Side-chain substitutions in a minibinder against a DUF6323 family protein

The target, a DUF6323 family protein from Oscillospiraceae or possibly one domain of it: MEIQRTDLFRQAETVRTLEECNSRTAAFGLTLTEEEMAALAEGRERALADTGRVEFGNGILPALIDTLCDSPYLQQSDWAETLLAAQEIFYRWKGEAGDLVPDRALLAFLRRGFDGARGAMAYLEGFSLGELRERMEDETWNPEK

The starting binder, 65 residues long: SEEFLEYFIEFKEKLKEKLEERGSRFLSKKEVIEIYAKVRGEDLSKEEVEKEIDIVIFPASFIIP

Predicted complex (target, then binder):
């Protein structure tokens, strides 16, 4: 497990992007510390190394943040932990879905599952995308793809 | 100004087009290699493309928004 110079550069750019996200999420009472941003950037690079996929631009983290930040089931004390878990779940689901599902549909599905679990991200961690989709196809859960 | 720059610009444009078509910020590494191979045409074997791709993936992945 070696971190290449390009991974370190991307990690720094991810942190810069997350600093910009703080200016938007502060309106919801949600901010990340530098340590938390570094943890998210490191998690992104590790997930990419495991996926066999190339992620372009600023990646999915800003979209995850924007997708989750207005949920009624979030508070400051849970924000970074929720994002770390959501990031890991998203990359796993992206691997499972392959090229069949656009990112916006996966993000919407993640938010719907998060709110449906009332913010219990650990519940979502226990399921594959297919398993969770089956549960969400009952009358209370039917996310668009 | 150089031939590599022309190849890289075409590669970047094809990647952007594919990402927009897919609605995604991700492509499989296989897809990225296939796109680059098309840009290089018959100049490089598949193995040569796969070796070269590690050099070009980072600038392409970083620059595309």
């Amino acid at each position: 497990m070696e971190i290449q110079r390009t991974d370190l550069f991307r990690q720094a750019e991810t942190v810069r992007t997350l600093e910009e996200c703080n200016s938007r999420t502060a309106a919801f009472g949600l901010t990340l510390t530098e340590e938390e941003m570094a943890a998210l950037a490191e998690g992104r690079e590790r997930a990419l190394a495991d996926t066999g996929r190339v992620e372009f631009g600023n990646g999915i983290l800003p979209a995850l943040i924007d997708t989750l930040c207005d949920s009624p089931y979030l508070q400051q004390s849970d924000w970074a932990e929720t994002l770390l878990a959501a990031q890991e779940i998203f990359y796993r689901w992206k691997g499972e879905a392959g090229d069949l599902v656009p990112d916006r549909a996966l993000l919407a599905f993640l938010r719907r599952g998060f709110d449906g679990a009332r913010g219990a991200m650990a519940y979502l961690e226990g399921f594959s995308l297919g398993e969770l989709r089956e549960r969400m196809e009952d009358e209370t859960w039917n996310p668009e793809k | 100004s150089e031939e590599f720059l022309e190849y890289f610009i075409e590669f970047k444009e094809k990647l952007k087009e594919k990402l927009e078509e897919r609605g995604s910020r991700f492509l499989s590494k296989k897809e990225v290699i296939e796109i680059y191979a098309k840009v290089r045409g018959e100049d490089l074997s598949k193995e040569e493309v796969e070796k070269e791709i590690d050099i070009v993936i980072f600038p392409a992945s970083f620059i595309i928004p």

The site centred on a target strand running from Arg53 to Phe56, flanked by helices bearing Phe9, Arg10, Lys94 and Asp103. The binder paired its own short strand with this strand and surrounded target Phe56 with nonpolar side chains. All structures and binding outcomes here were computed, and none was measured in the laboratory.

Each mutant was made from and compared with the best design so far, called the reference. Residues belong to the binder unless assigned to the target.

1. With L19F and I64V, the mutant came out far behind the starting design in the prediction. Leu19, in the first helix, and Ile64, in the C-terminal tail, had both rested against target Phe56. The mutant could not be placed reliably on the target, so neither substitution could be singled out.

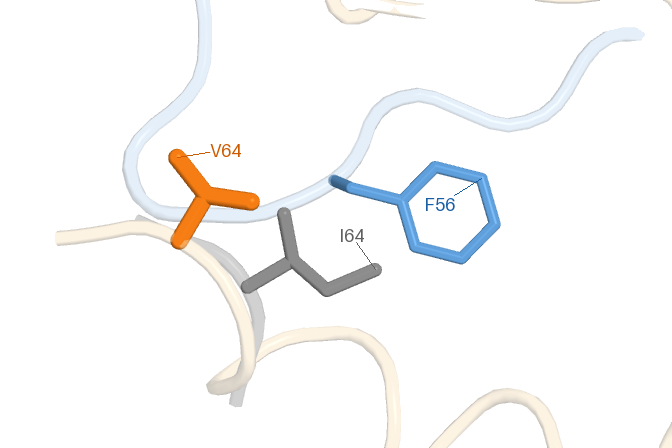
I64V beside target Phe56, with the old side chain gray, the new one orange and the target blue. Each close-up shows one of several predicted models, with close polar atoms joined by dashes; some don't hold up in repeat predictions, and the text doesn't count them.

2. F26M raised the predicted affinity and gave a new reference. In the binder's strand, Phe26 had touched target Glu55, Ile60, Phe90, Tyr91, Lys94 and Asp103. Methionine kept target Glu55, Tyr91 and Lys94 and added Arg53. A flexible chain probably suited this partly charged surface better than a rigid ring.

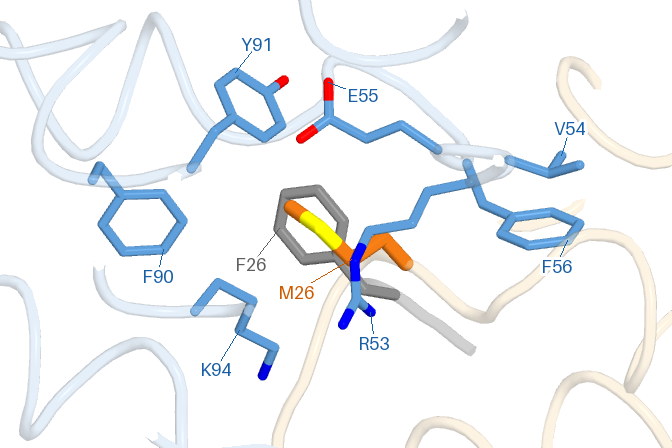
F26M among target Arg53 to Phe56, Phe90, Tyr91 and Lys94.

3. The mutant carrying S61E and F62L was predicted to bind more tightly and became the reference. In the third helix, Glu61 kept serine's backbone hydrogen bond to target Gly57, adding a salt bridge to target Arg10 and contact with target Val54. Leu62 settled against target Phe9, whereas Phe62 had lacked a steady partner in the preceding reference. Charge pairing, nonpolar packing or both could have supplied the gain.

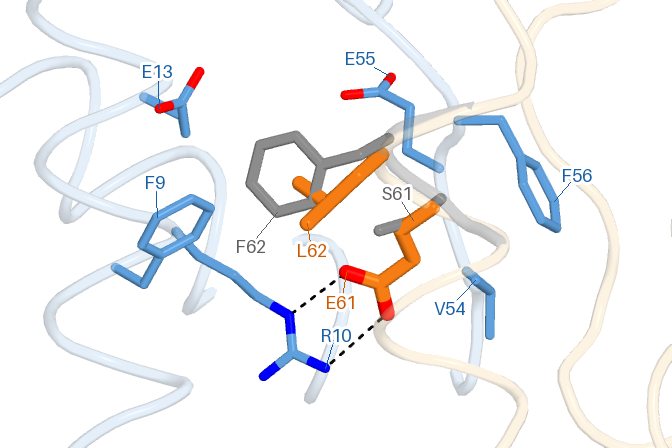
S61E and F62L near target Phe9, Arg10, Glu13 and Val54.

4. R22F with E61Y lowered the predicted affinity sharply. At the end of the first helix, Arg22 had only grazed target Asp99, while phenylalanine lay against it. Tyr61 hydrogen-bonded to target Arg10 but could not pair with its charge. Losing that salt bridge and setting a ring beside a carboxylate were both plausible costs, despite a new bridge from Arg25 to target Asp103.

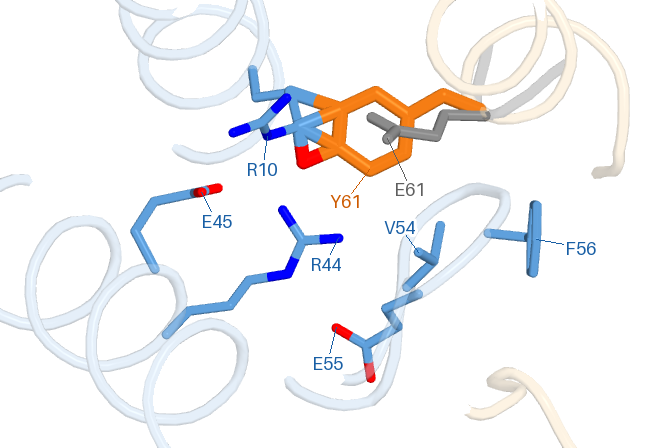
E61Y with target Arg10 and Val54 to Phe56.

5. I64V alone left the predicted affinity about the same, and the reference stood. Valine still reached target Phe56, although the backbone hydrogen bond to target Gly57 disappeared. This tolerance suggested that L19F had been the main liability in the first mutant, albeit in a different background.

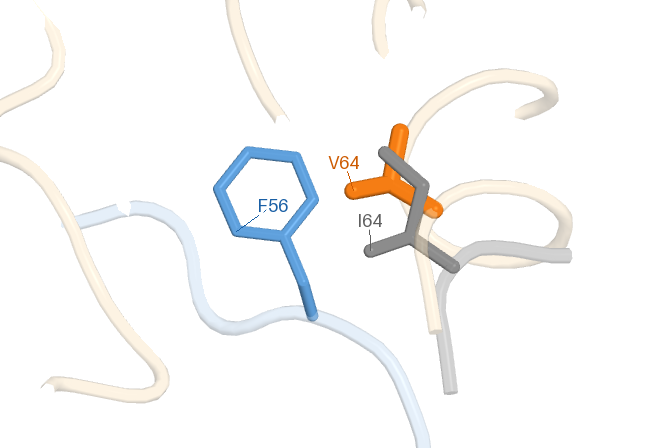
I64V next to target Phe56.

6. Combining R25K and E61S put the mutant far behind in the prediction. Arg25, in the loop before the strand, had hydrogen-bonded through its side chain to the backbone of target Phe56, and Glu61 had paired with target Arg10. Lysine offers fewer hydrogen-bond donors and serine no charge, but with no dependable model of the complex, either explanation remained conjecture.

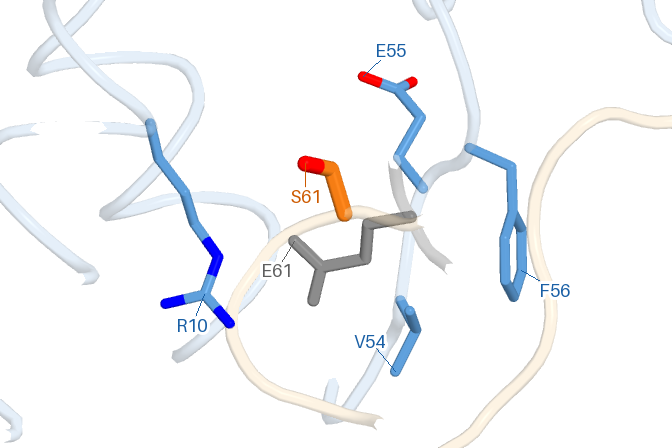
E61S overlaid on the reference pose, with target Arg10 and Val54 to Phe56.

7. The L27W and P65Q mutant was predicted to bind much more weakly. Like leucine, Trp27 paired its backbone with target Val54 and touched target Phe56, but Val32 lost contact with target Val54. The terminal Gln65 gave up a faint contact with target Gly57. The bulky indole may have disturbed packing beside the paired strands.

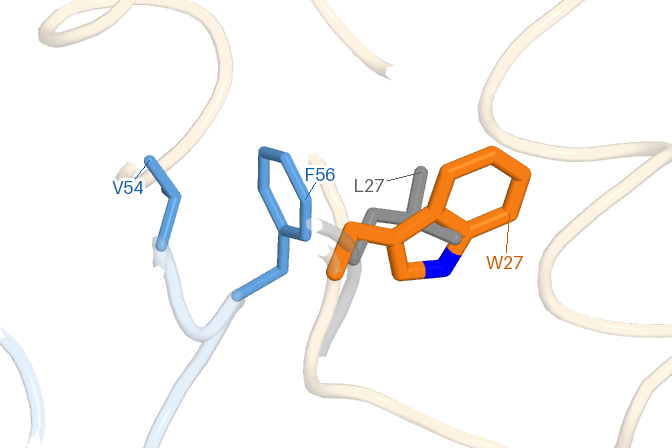
L27W against target Val54 and Phe56.

8. Predicted affinity was lower after L15V and D54F. Position 15, in the first helix, still met target Phe56, and position 54, in the third, had no lasting target contact before or after. Phe58 lost its packing against target Arg10, but the contacts offered no clear cause.

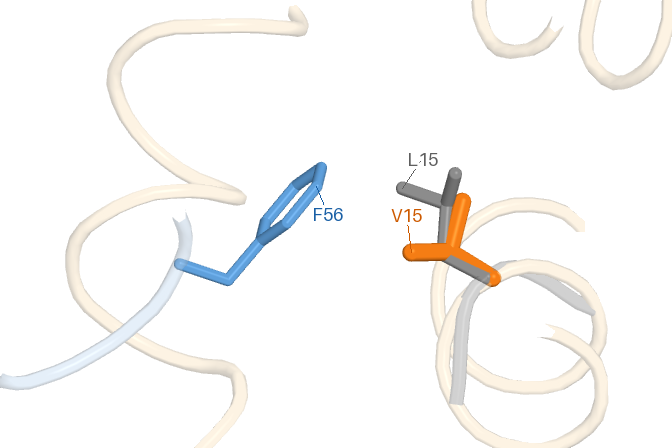
L15V beside target Phe56.

9. R25V together with M26Y came out far behind in the prediction. Val25 preserved the main-chain bonds to target Phe56 and Asp103 but could donate no side-chain hydrogen bond. Tyr26 kept methionine's partners except target Phe90. A penalty for restoring a ring at position 26 would agree with the second mutant, though losing arginine could have mattered as much.

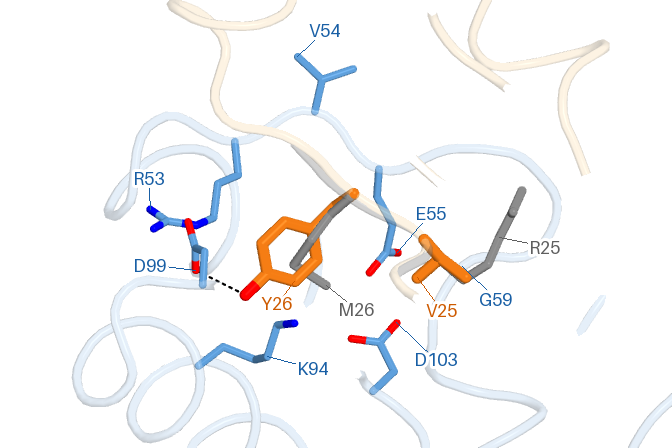
R25V and M26Y among target Arg53, Glu55, Gly59, Lys94 and Asp103.

10. With R22P and D54G, predicted binding was much weaker. Arg22 had merely brushed target Asp99 and Pro102, and Asp54 had no stable partner on the target, yet the mutant found no well-defined binding position. Proline and glycine both tend to destabilize helices, so damage to the binder's own fold was a reasonable inference.

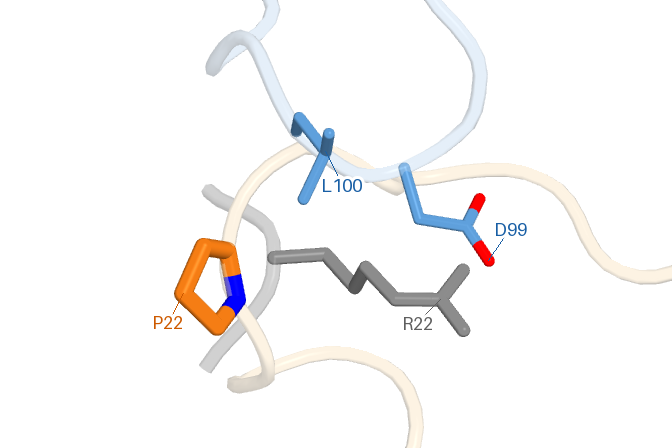
R22P near target Asp99 and Leu100.

11. The pair L27I and P65T fell behind the reference in the prediction. Both positions kept their contacts, but Val32 again parted from target Val54, and the loop at Ser24 and Arg25 rearranged its bonds to the target. Isoleucine branches closer to the backbone than leucine, which may have unsettled the neighbouring packing.

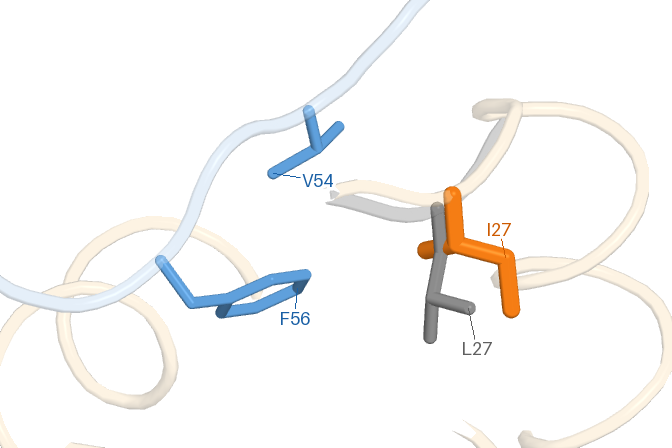
L27I with target Val54 and Phe56.

12. R25F and A60E gave a lower predicted affinity. Phe25 spread over target Gly59, Ile60, Ala63 and Asp103 but lacked arginine's side-chain hydrogen bond. In the third helix, Ala60 had skimmed target Phe56, whereas Glu60 skimmed target Phe9, Arg10 and Glu13. The binder shifted, and Ile57, Phe58 and Glu61 each lost a packing contact, perhaps outweighing what the ring added.

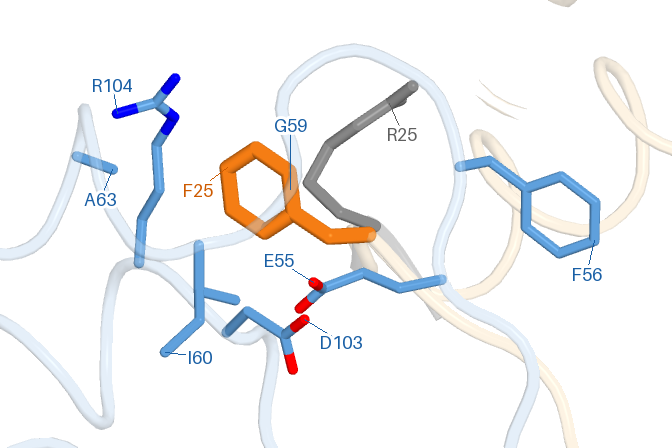
R25F among target Phe56, Gly59, Ile60, Ala63 and Asp103.

13. The mutant with L27F and F58E was predicted to bind far more weakly. In the third helix, Phe58 had covered target Thr6, Phe9 and Arg10. Glutamate held only target Thr6 and brought its negative charge near target Asp7, probably trading nonpolar burial for repulsion. Phe27 retained leucine's contacts, but Val32 left target Val54, as in the other mutants at position 27.

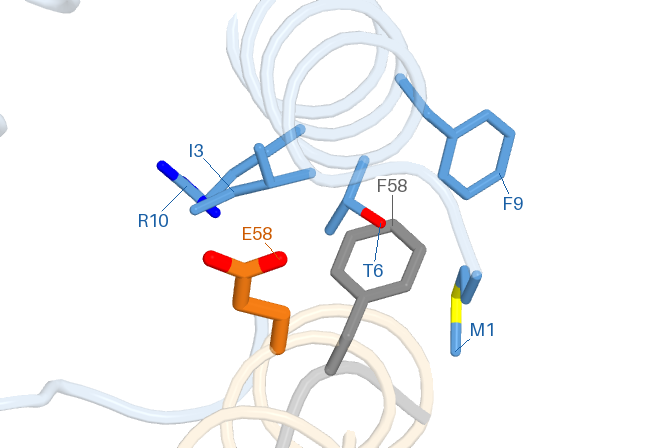
F58E facing target Thr6, Phe9 and Arg10.

14. Predicted affinity dropped steeply with I55L and F58I. Ile55, in the third helix, had made no persistent target contact, so suspicion fell on the loss of the Phe58 ring from target Thr6, Phe9 and Arg10. No reliable complex emerged, however, and an effect of Leu55 on the fold could not be excluded.

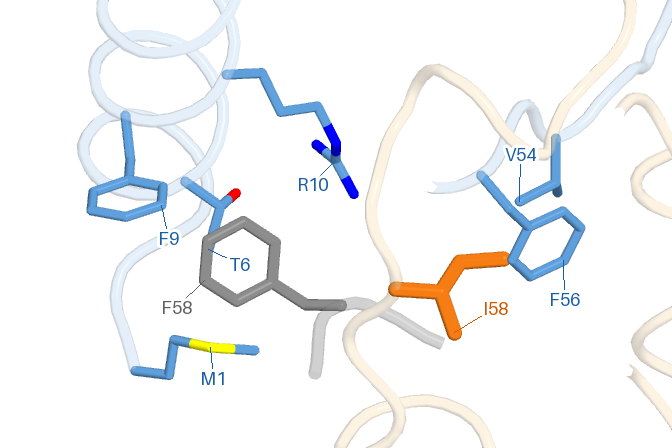
F58I overlaid on the reference pose, with target Thr6, Phe9 and Arg10.

15. K29F and L62F came out about level in the prediction and were not kept. In the second helix, Phe29 matched lysine's backbone bond to target Gly52 and its contact with target Val54. Phe62 reached target Arg10 and Glu13 as well as Phe9. Unless opposing effects cancelled, both positions tolerated a ring without profiting from it.

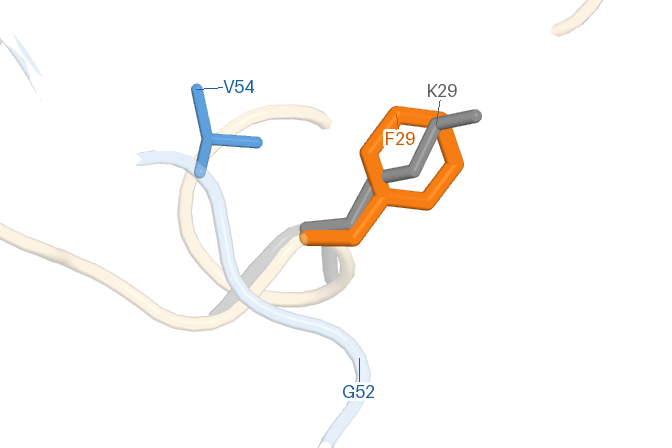
K29F beside target Gly52 and Val54.

16. M26S with K29R came out ahead in the prediction and became the reference. Ser26 relinquished target Phe90, Tyr91 and Lys94 but hydrogen-bonded to target Arg53 through both backbone and side chain. Arg29 repeated lysine's contacts. Meanwhile, Arg25 exchanged its side-chain bond to target Phe56 for a salt bridge with target Asp103 and packing against target Ile60. The new polar bonds plausibly explained the gain, although neither substitution was tested alone.

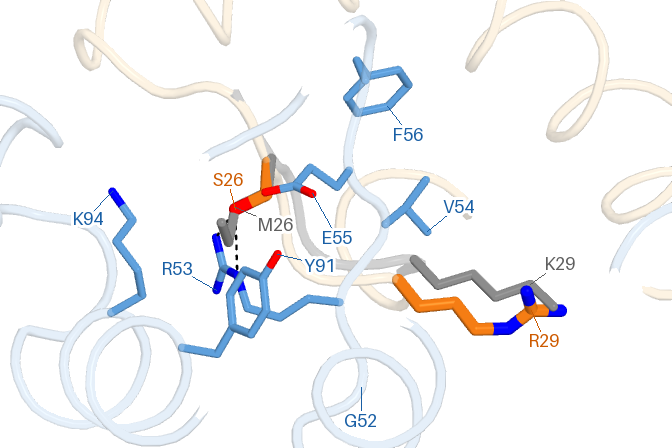
M26S and K29R along target Gly52 to Phe56, with target Tyr91 and Lys94.

17. After S28D and R29E, the predicted affinity was much lower. Ser28, at the end of the strand, had lain lightly against target Gly52, Arg53 and Asp99, and Arg29 had contacted target Gly52 and Val54. Two added carboxylates might have been repelled by target Asp99, but the mutant's placement was too uncertain to show this.

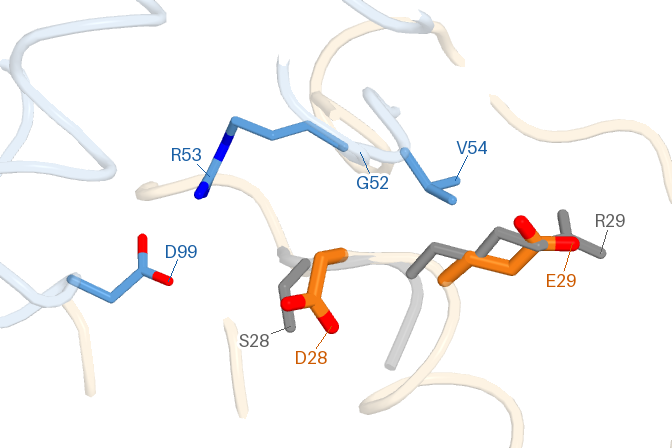
S28D and R29E overlaid on the reference pose, with target Gly52, Arg53, Val54 and Asp99.

The best design was mutant 16, which carried F26S, K29R, S61E and F62L relative to the start and came out far ahead of it in the prediction, with a confidently modelled interface: SEEFLEYFIEFKEKLKEKLEERGSRSLSRKEVIEIYAKVRGEDLSKEEVEKEIDIVIFPAELIIP

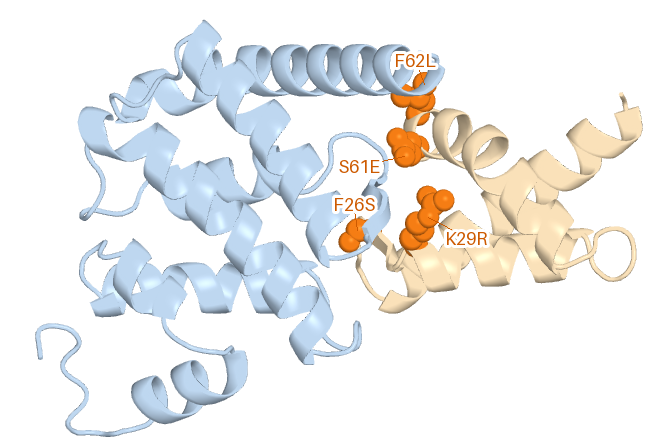
The final complex, with the target pale blue, the binder pale orange and side chains that differ from the start as orange spheres.

The predictions favored a binder that hydrogen-bonded to the backbone of target Gly52, Val54, Phe56 and Gly57 and enclosed the strand's nonpolar side chains. Leu15, Leu19, Leu27 and either isoleucine or valine at position 64 covered target Phe56, while Val32 and Ile57 covered target Val54. Target Phe9 was well served by an aromatic ring at position 58 and a nonpolar residue at 62. Around this core, the preferred partners were polar: Glu61 for target Arg10, Arg25 for target Asp103, and the small Ser26 for target Arg53.

On evidence drawn mostly from paired substitutions, the predictions disfavored rings at positions 19 and 26, replacements for Arg25, Leu27, Phe58 or Glu61, acidic residues at 28 and 29 together, and helix-breaking residues even where the helix scarcely met the target.